A helical minibinder against an Arc-like DNA binding domain-containing protein

The surface covered by this binder was built from helices of the target, an Arc-like DNA binding domain-containing protein from Sulfurimonas sp. It offered leucine, methionine and aromatic side chains for nonpolar packing, interspersed with threonines and charged groups. The binder, a miniprotein of 77 residues, lay against it with two helices. All structures and binding outcomes described here came from computation, not from measurement.

Target sequence: MNRKKIIATVKSQEEEKVPFSLKLPASLKEDIQSLAEKESVSMNSLIVVTLQSLINDDCGNELNKTKSFLVDYRDYLYHQLTGFYPTDPDEAIMKDTMKSKINALNSLLEDDK

Starting binder sequence: SEELKEKLIELNDELIDITYEEAKEREELREAAEASGEAEDEEEKAEKIERYKEKNTTVDAYLERAKEIFAEAEAEN

Co-folded model of the target and the binder:
Amino acid sequence: MNRKKIIATVKSQEEEKVPFSLKLPASLKEDIQSLAEKESVSMNSLIVVTLQSLINDDCGNELNKTKSFLVDYRDYLYHQLTGFYPTDPDEAIMKDTMKSKINALNSLLEDDK
Amino acid sequence: SEELKEKLIELNDELIDITYEEAKEREELREAAEASGEAEDEEEKAEKIERYKEKNTTVDAYLERAKEIFAEAEAEN
């Protein structure tokens, strides 16, 4: 989820900040404020990271996002396999299919270990 | 390159849809098995398995496309 990635980036932030004045629509300010309180981060950090994402919208950034999603999908398949006990040949095909996807994901992510 | 970035964005959007549909089809198969035990409509169960296999083929095509796009992105530096 885009929101979780933004929050993680905010918590790892190190760069020095300078003053800047910004006027926001009231509903947007309330929404950002609510999210900041929910995730225990500042509004300023949320805005800064969001703007940095817009400015740094390049191929490397998108590649990393897609790889992160694929890692999550691979973990999901592993979890499904752990609880899956096929009772007939058709369900065994489903299990083999999930194993095949995990192997393809490992190759795509270049994770040999 | 702007074209490659656009391809990556589309790839990410497709992944979300594909994984949602795969999870939905798998959950429906589980619910059918639980509702009837194991002796409910065998034709219905077979139909749901075929839909799951079709969705799996879509995931295969996505992963093949992703492999090509990833290689292209790495080559650009």

In the starting model, the binder's first helix ran from the target's Asp58 and Cys59, past Phe69 and Tyr73, to Met94. The second helix returned from the target's Asp90, past Lys101, to Leu108. Each step introduced one or more mutations into the template, meaning the best design so far, and was judged against it.

Step 1. The mutation L4Y ranked lower than the template, which was still the starting design. Leu4, near the beginning of the binder's first helix, had packed against the target's Cys59. With tyrosine there, the complex could not be modelled reliably, so no new contacts could be read. A long, rigid ring with a polar tip may have fitted this spot less well than a compact aliphatic group. The mutation was dropped.

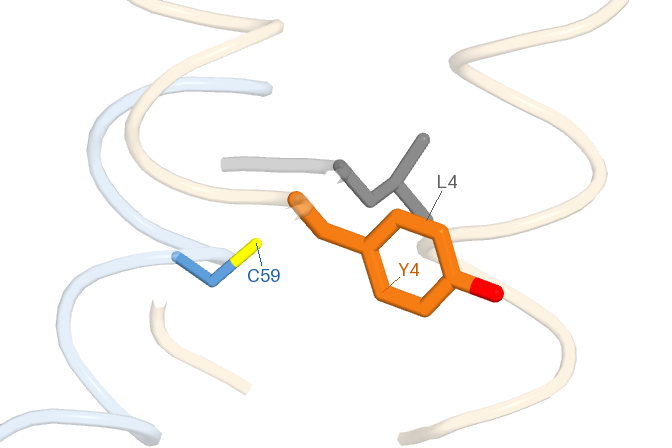
The L4Y mutation beside the target's Cys59, with the old side chain in gray, the new one in orange and target residues in blue, as in the other close-ups. Here and below, any dashes link polar atoms that lie close in one sampled model; the text follows the consensus of the predictions, so the two can differ.

Step 2. E22F was predicted to be harmful. The binder's Glu22, midway along the first helix, had only grazed the target's Tyr73 and Tyr76. A phenylalanine might in principle have stacked against those rings, but the variant gave no dependable binding geometry. Either the added bulk or the loss of the negative charge could have been responsible, and the template kept its glutamate.

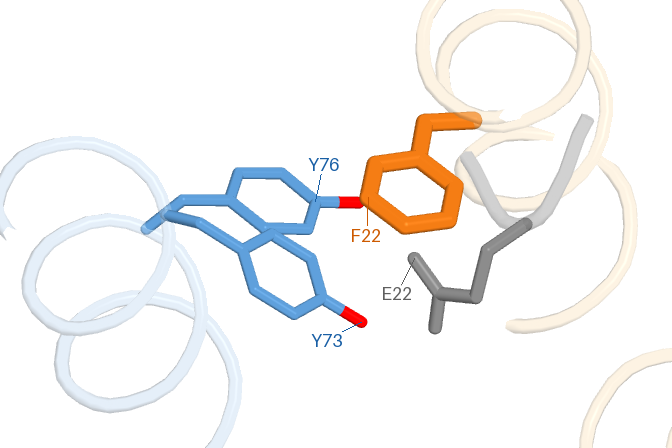
E22F near the target's Tyr73 and Tyr76, with the variant superimposed on the earlier design's pose.

Step 3. With L15T, the binder underperformed in silico. Its Leu15 had rested on the target's Phe69 and Leu70, a distinctly hydrophobic pair, and the threonine variant could not be placed on the target with any certainty. Threonine is shorter, more polar and less favorable in a helix than leucine, so it probably left this patch poorly covered. Leu15 stayed.

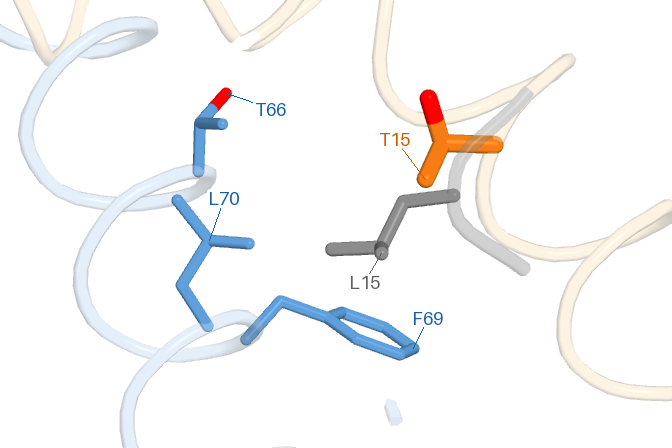
L15T against the target's Thr66, Phe69 and Leu70, with the variant overlaid on the earlier design's pose.

Step 4. N12R ranked far higher than the template. Asn12, on the binder's first helix, had made only glancing contact with the target's Lys65, Thr66 and Phe69, whereas arginine packed against all of them. It also formed a salt bridge with the target's Glu62 and hydrogen bonds to the Glu62 backbone and to Thr66. Arginine pairs a long aliphatic stem with a charged head rich in hydrogen-bond donors, which probably suited a site offering both packing surface and acceptors. Nearby, the binder's Leu8 gained a backbone hydrogen bond with the target's Thr66 but left Cys59, which the binder's Lys5 now touched along with Glu62. Farther off, the binder's Asp60 lost its salt bridge to the target's Lys101. This variant became the template.

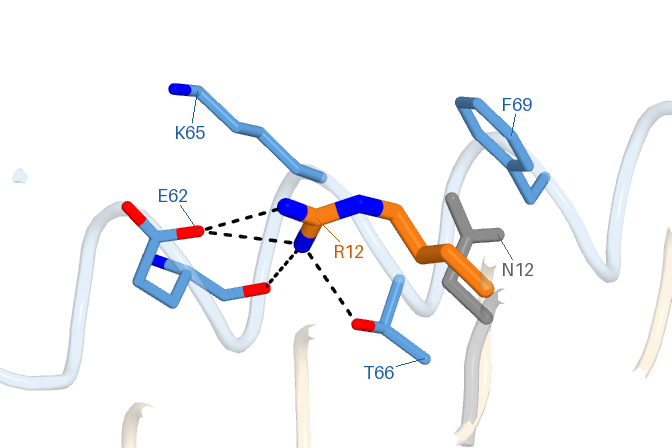
N12R among the target's Glu62, Lys65, Thr66 and Phe69, with the old binder superimposed on the new pose.

Step 5. R12Y, A33D and Y52P were introduced together, and the variant ranked far lower. No trustworthy complex emerged, and each mutation offered a possible reason. Tyrosine at binder position 12 could not reproduce the salt bridge to the target's Glu62. Aspartate at position 33 put a negative charge where alanine had just brushed the target's Asp88. Proline at position 52 removed a ring that had packed on the target's Met94 and Thr97, and it risked kinking the second helix. The blame could not be apportioned, and all three were discarded.

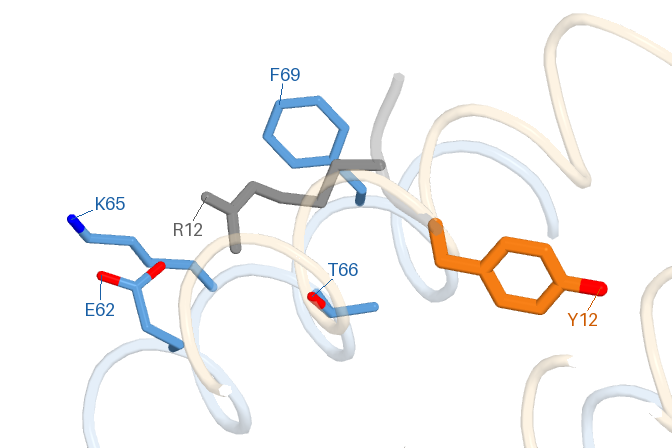
R12Y beside the target's Glu62, Lys65, Thr66 and Phe69, with the variant laid over the earlier design's pose.

Step 6. L11F was predicted to be harmless, though it brought no gain. Phenylalanine at this position of the binder's first helix packed on the target's Thr66, just as leucine had, and found no additional partner. Small changes elsewhere went both ways: the binder's Thr19 reached the target's Phe69, for example, while its Arg12 slipped off that ring. The position appeared to accept either hydrophobic side chain, and the template retained leucine.

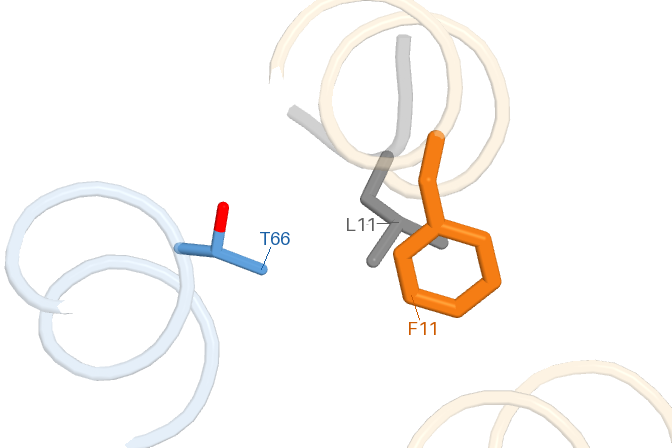
L11F next to the target's Thr66.

Step 7. The Y62W variant underperformed the template in silico. Tyr62, on the binder's second helix, had hardly reached the target's Leu70, while tryptophan packed on both Leu70 and Thr66. At the same time, the binder's Leu11 lost its packing on Thr66, and Leu8 lost its backbone hydrogen bond with that residue. The indole may have crowded the first helix, although that hydrogen bond had also vanished in step 6 without penalty. More contact at the mutated position did not make a better design, and Tyr62 was kept.

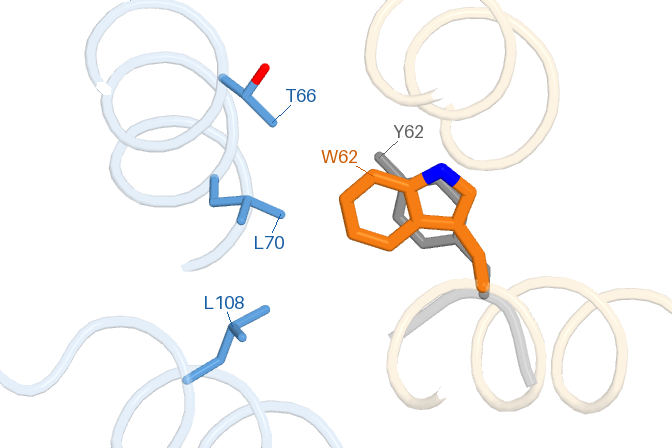
Y62W with the target's Thr66, Leu70 and Leu108.

Step 8. T19V left the ranking essentially unchanged. Threonine and valine have nearly the same shape, and each packed against the target's Tyr73 from the binder's first helix. Swapping the hydroxyl for a methyl group therefore seemed to matter little. New contacts from the binder's Arg26 to the target's Met98, and from its Ala33 to Glu91, brought no evident benefit. The mutation was not adopted.

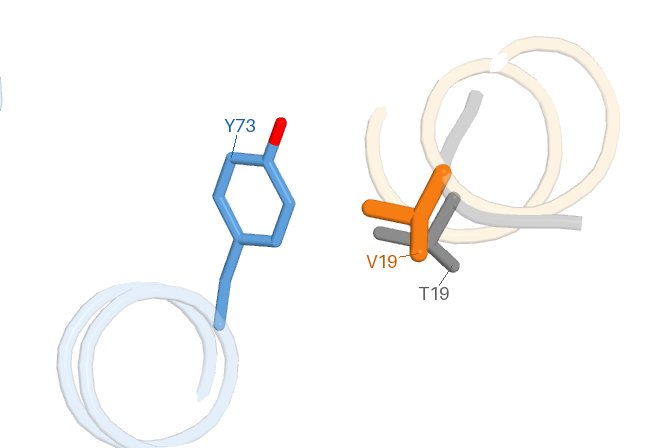
T19V against the target's Tyr73.

Step 9. L29F was predicted to be helpful. Leu29, late in the binder's first helix, had packed only on the target's Met94. Phenylalanine kept that contact and extended to the target's Asp90 and Glu91, while the binder's Ile49 also came to rest on Met94. Aromatic rings pack well against methionine, and the broader side chain probably covered this part of the surface more completely. Phe29 joined Arg12 in the template.

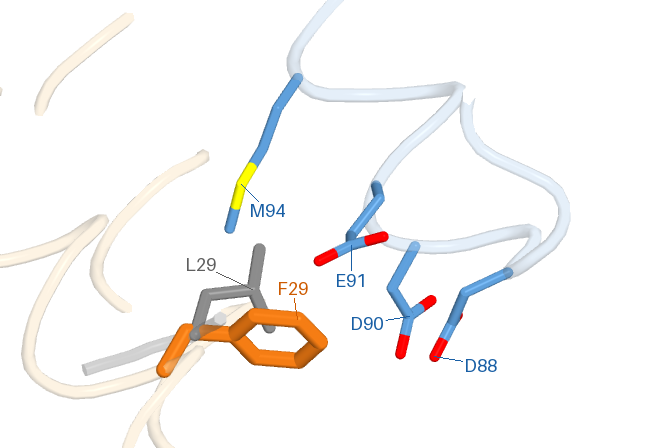
L29F among the target's Asp88, Asp90, Glu91 and Met94.

Step 10. L8Y ranked below the template. Tyrosine at binder position 8 made the same contacts as leucine, packing on the target's Cys59, Glu62 and Leu63 and keeping the backbone hydrogen bond with Thr66. The losses lay elsewhere: the binder's Leu4 left the target's Cys59, its Ile49 left Met94, and its Arg26 no longer hydrogen-bonded to Gln80. The binder's Ala66 did gain a contact with the target's Leu108. The larger ring may have shifted the binder without adding anything locally, and the mutation was set aside.

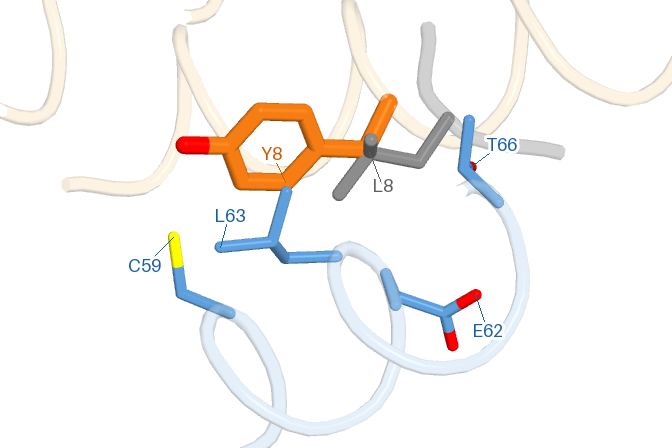
L8Y with the target's Cys59, Glu62, Leu63 and Thr66.

Step 11. The mutation D60M outperformed the template in silico. Asp60, on the binder's second helix, had no persistent partner in the template, having lost its salt bridge in step 4. Methionine packed on the target's Lys101 and Ala104, and the binder's Ala66 settled against Leu108. A lysine offers a hydrocarbon stem as well as a charge, and a flexible nonpolar side chain could plausibly use that stem together with the neighboring alanine. Methionine also favors helices more than aspartate does. It was carried forward.

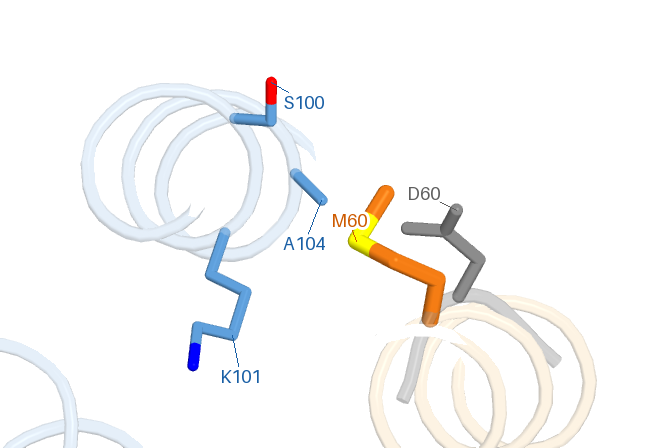
D60M beside the target's Ser100, Lys101 and Ala104.

Step 12. K67R ranked level with the template. The binder's Lys67, late in the second helix, had packed on the target's Leu108. Arginine did likewise and added a hydrogen bond to the target's Ser107, while packing was lost between the binder's Ala66 and Leu108 and between its Arg26 and the target's Gln80. These changes may have cancelled, or the new bond may have been worth little in competition with water. The lysine remained.

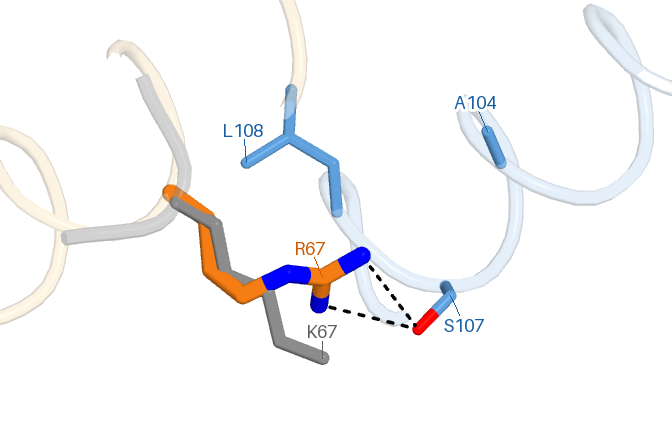
K67R near the target's Ala104, Ser107 and Leu108.

Step 13. K5A, I49K and N56H, made in combination, ranked higher than the template. At binder position 5, lysine had packed on the target's Cys59 and Glu62, whereas alanine touched Asp58. At position 49, isoleucine had packed on the target's Asp90 and Met94, whereas lysine formed a salt bridge with Asp90 and lay along Ile93. Histidine at position 56 preserved the asparagine's packing on the target's Thr97 and Lys101 and its hydrogen bond to Lys101. The binder's Lys45 also paired with Asp90, and its Arg30 reached Met94. Less favorably, its Arg26 left the target's Gln80 and approached the like charge of Lys101, and its Arg12 lost contact with Phe69. Better charge matching around Asp90 was a plausible explanation, but no mutation was tested alone. All three entered the template.

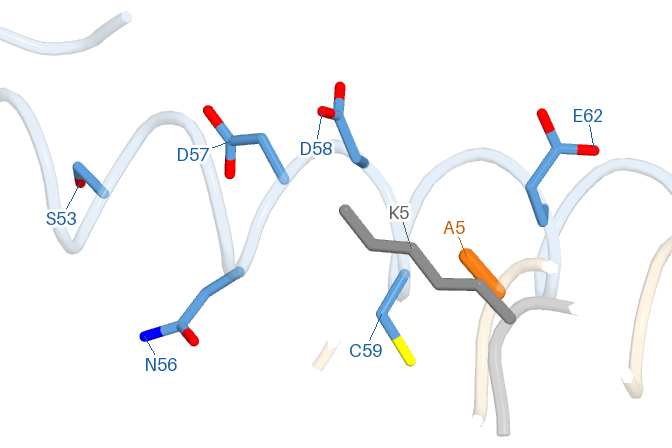
K5A with the target's Ser53, Asn56, Asp57, Asp58, Cys59 and Glu62.

Step 14. E22D was predicted to be neither helpful nor harmful. By this stage the binder's Glu22 formed a salt bridge with the target's Lys101, and the shorter aspartate maintained it. The binder's Tyr52 gained a hydrogen bond to that lysine and its Ala23 packed on the target's Tyr76, without evident benefit. Taken with step 2, on an earlier template, this suggested that an acid of either length suited the position better than an aromatic ring. Glutamate was retained.

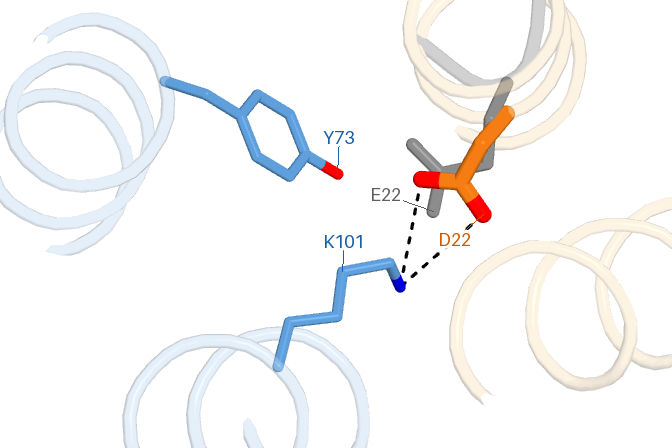
E22D with the target's Tyr73 and Lys101.

Step 15. With K24V, the design ranked much as before. Neither lysine nor valine at this position of the binder's first helix made lasting contact with the target, which probably explained the indifference. The binder's Arg26 no longer sat close to the target's Lys101, but relief of that like-charge approach did not lift the ranking. The template was left as it was.

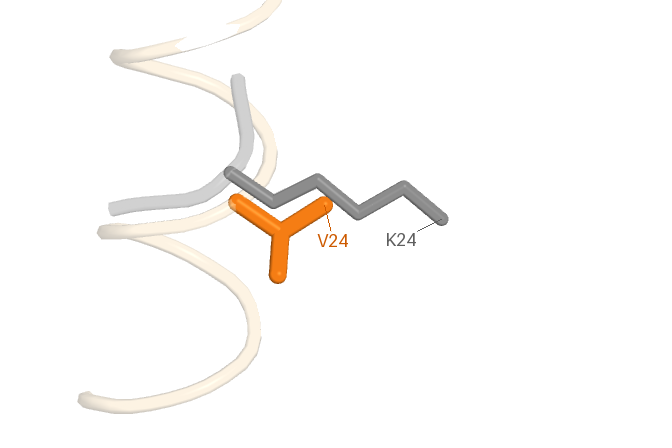
K24V, with no target residue near enough to be drawn.

Step 16. E74A performed on a par with the template in silico. Glu74, near the end of the binder's second helix, had formed a salt bridge with the target's Lys67. Alanine made no stable contact, and the binder's Ala73 also lost its packing on the target's Leu63. An ion pair at the edge of an interface, where water competes for both charges, often contributes little, and that may have applied here. The mutation was not taken up.

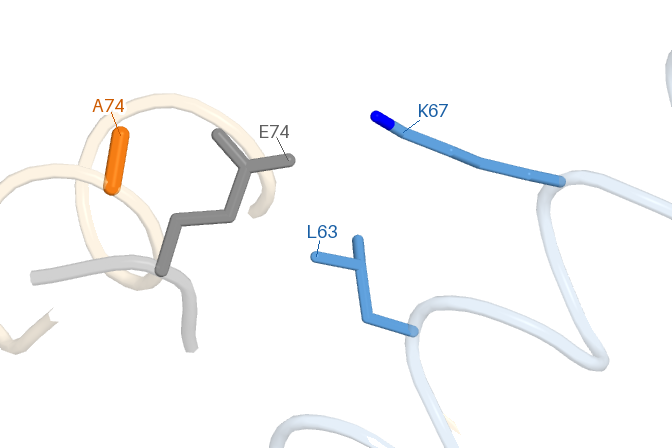
E74A near the target's Leu63 and Lys67.

The best design overall was the template established in step 13, which carried K5A, N12R, L29F, I49K, N56H and D60M. It ranked far higher than the starting design, and its interface was predicted with confidence.

Final binder sequence: SEELAEKLIELRDELIDITYEEAKEREEFREAAEASGEAEDEEEKAEKKERYKEKHTTVMAYLERAKEIFAEAEAEN

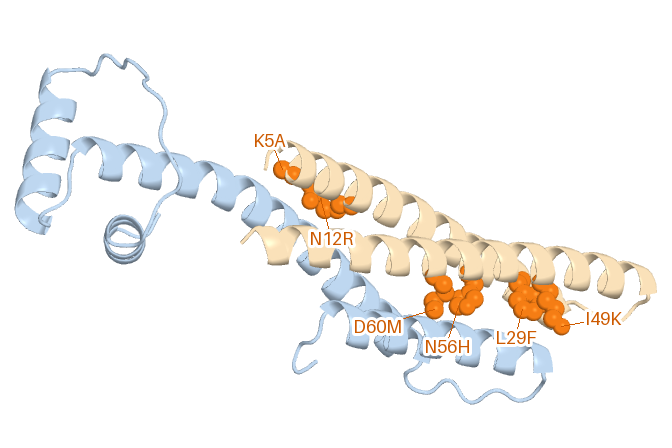
The whole final complex, with the target in pale blue, the binder in pale orange and the side chains that differ from the start as orange spheres.

The predictions favored, above all, a long cationic hydrogen-bond donor, arginine, at binder position 12, facing the target's Glu62 and Thr66. They also favored leucines at positions 4, 8 and 15, along the target surface from Cys59 to Leu70, an aromatic ring at position 29 over Met94, and a flexible nonpolar side chain at position 60 against Lys101 and Ala104. An acid at position 22 complemented the target's Lys101. Lysine at position 49 matched the target's Asp90, although it was supported only in combination with Ala5 and His56. The binder's Phe70 packed among the target's Leu63, Thr66, Lys67, Leu70 and Leu108 in both the first and final models, but its importance was never tested.

Binder positions 11, 19, 24, 67 and 74 tolerated the substitutions tried without predicted gain. The computed outcomes argued against tyrosine at positions 4 and 8, threonine at 15, phenylalanine at 22, tryptophan at 62, and the combination of Tyr12, Asp33 and Pro52. Larger side chains were favored where they appeared to reach unused target surface, and disfavored where they seemed to disturb neighbors that already fitted.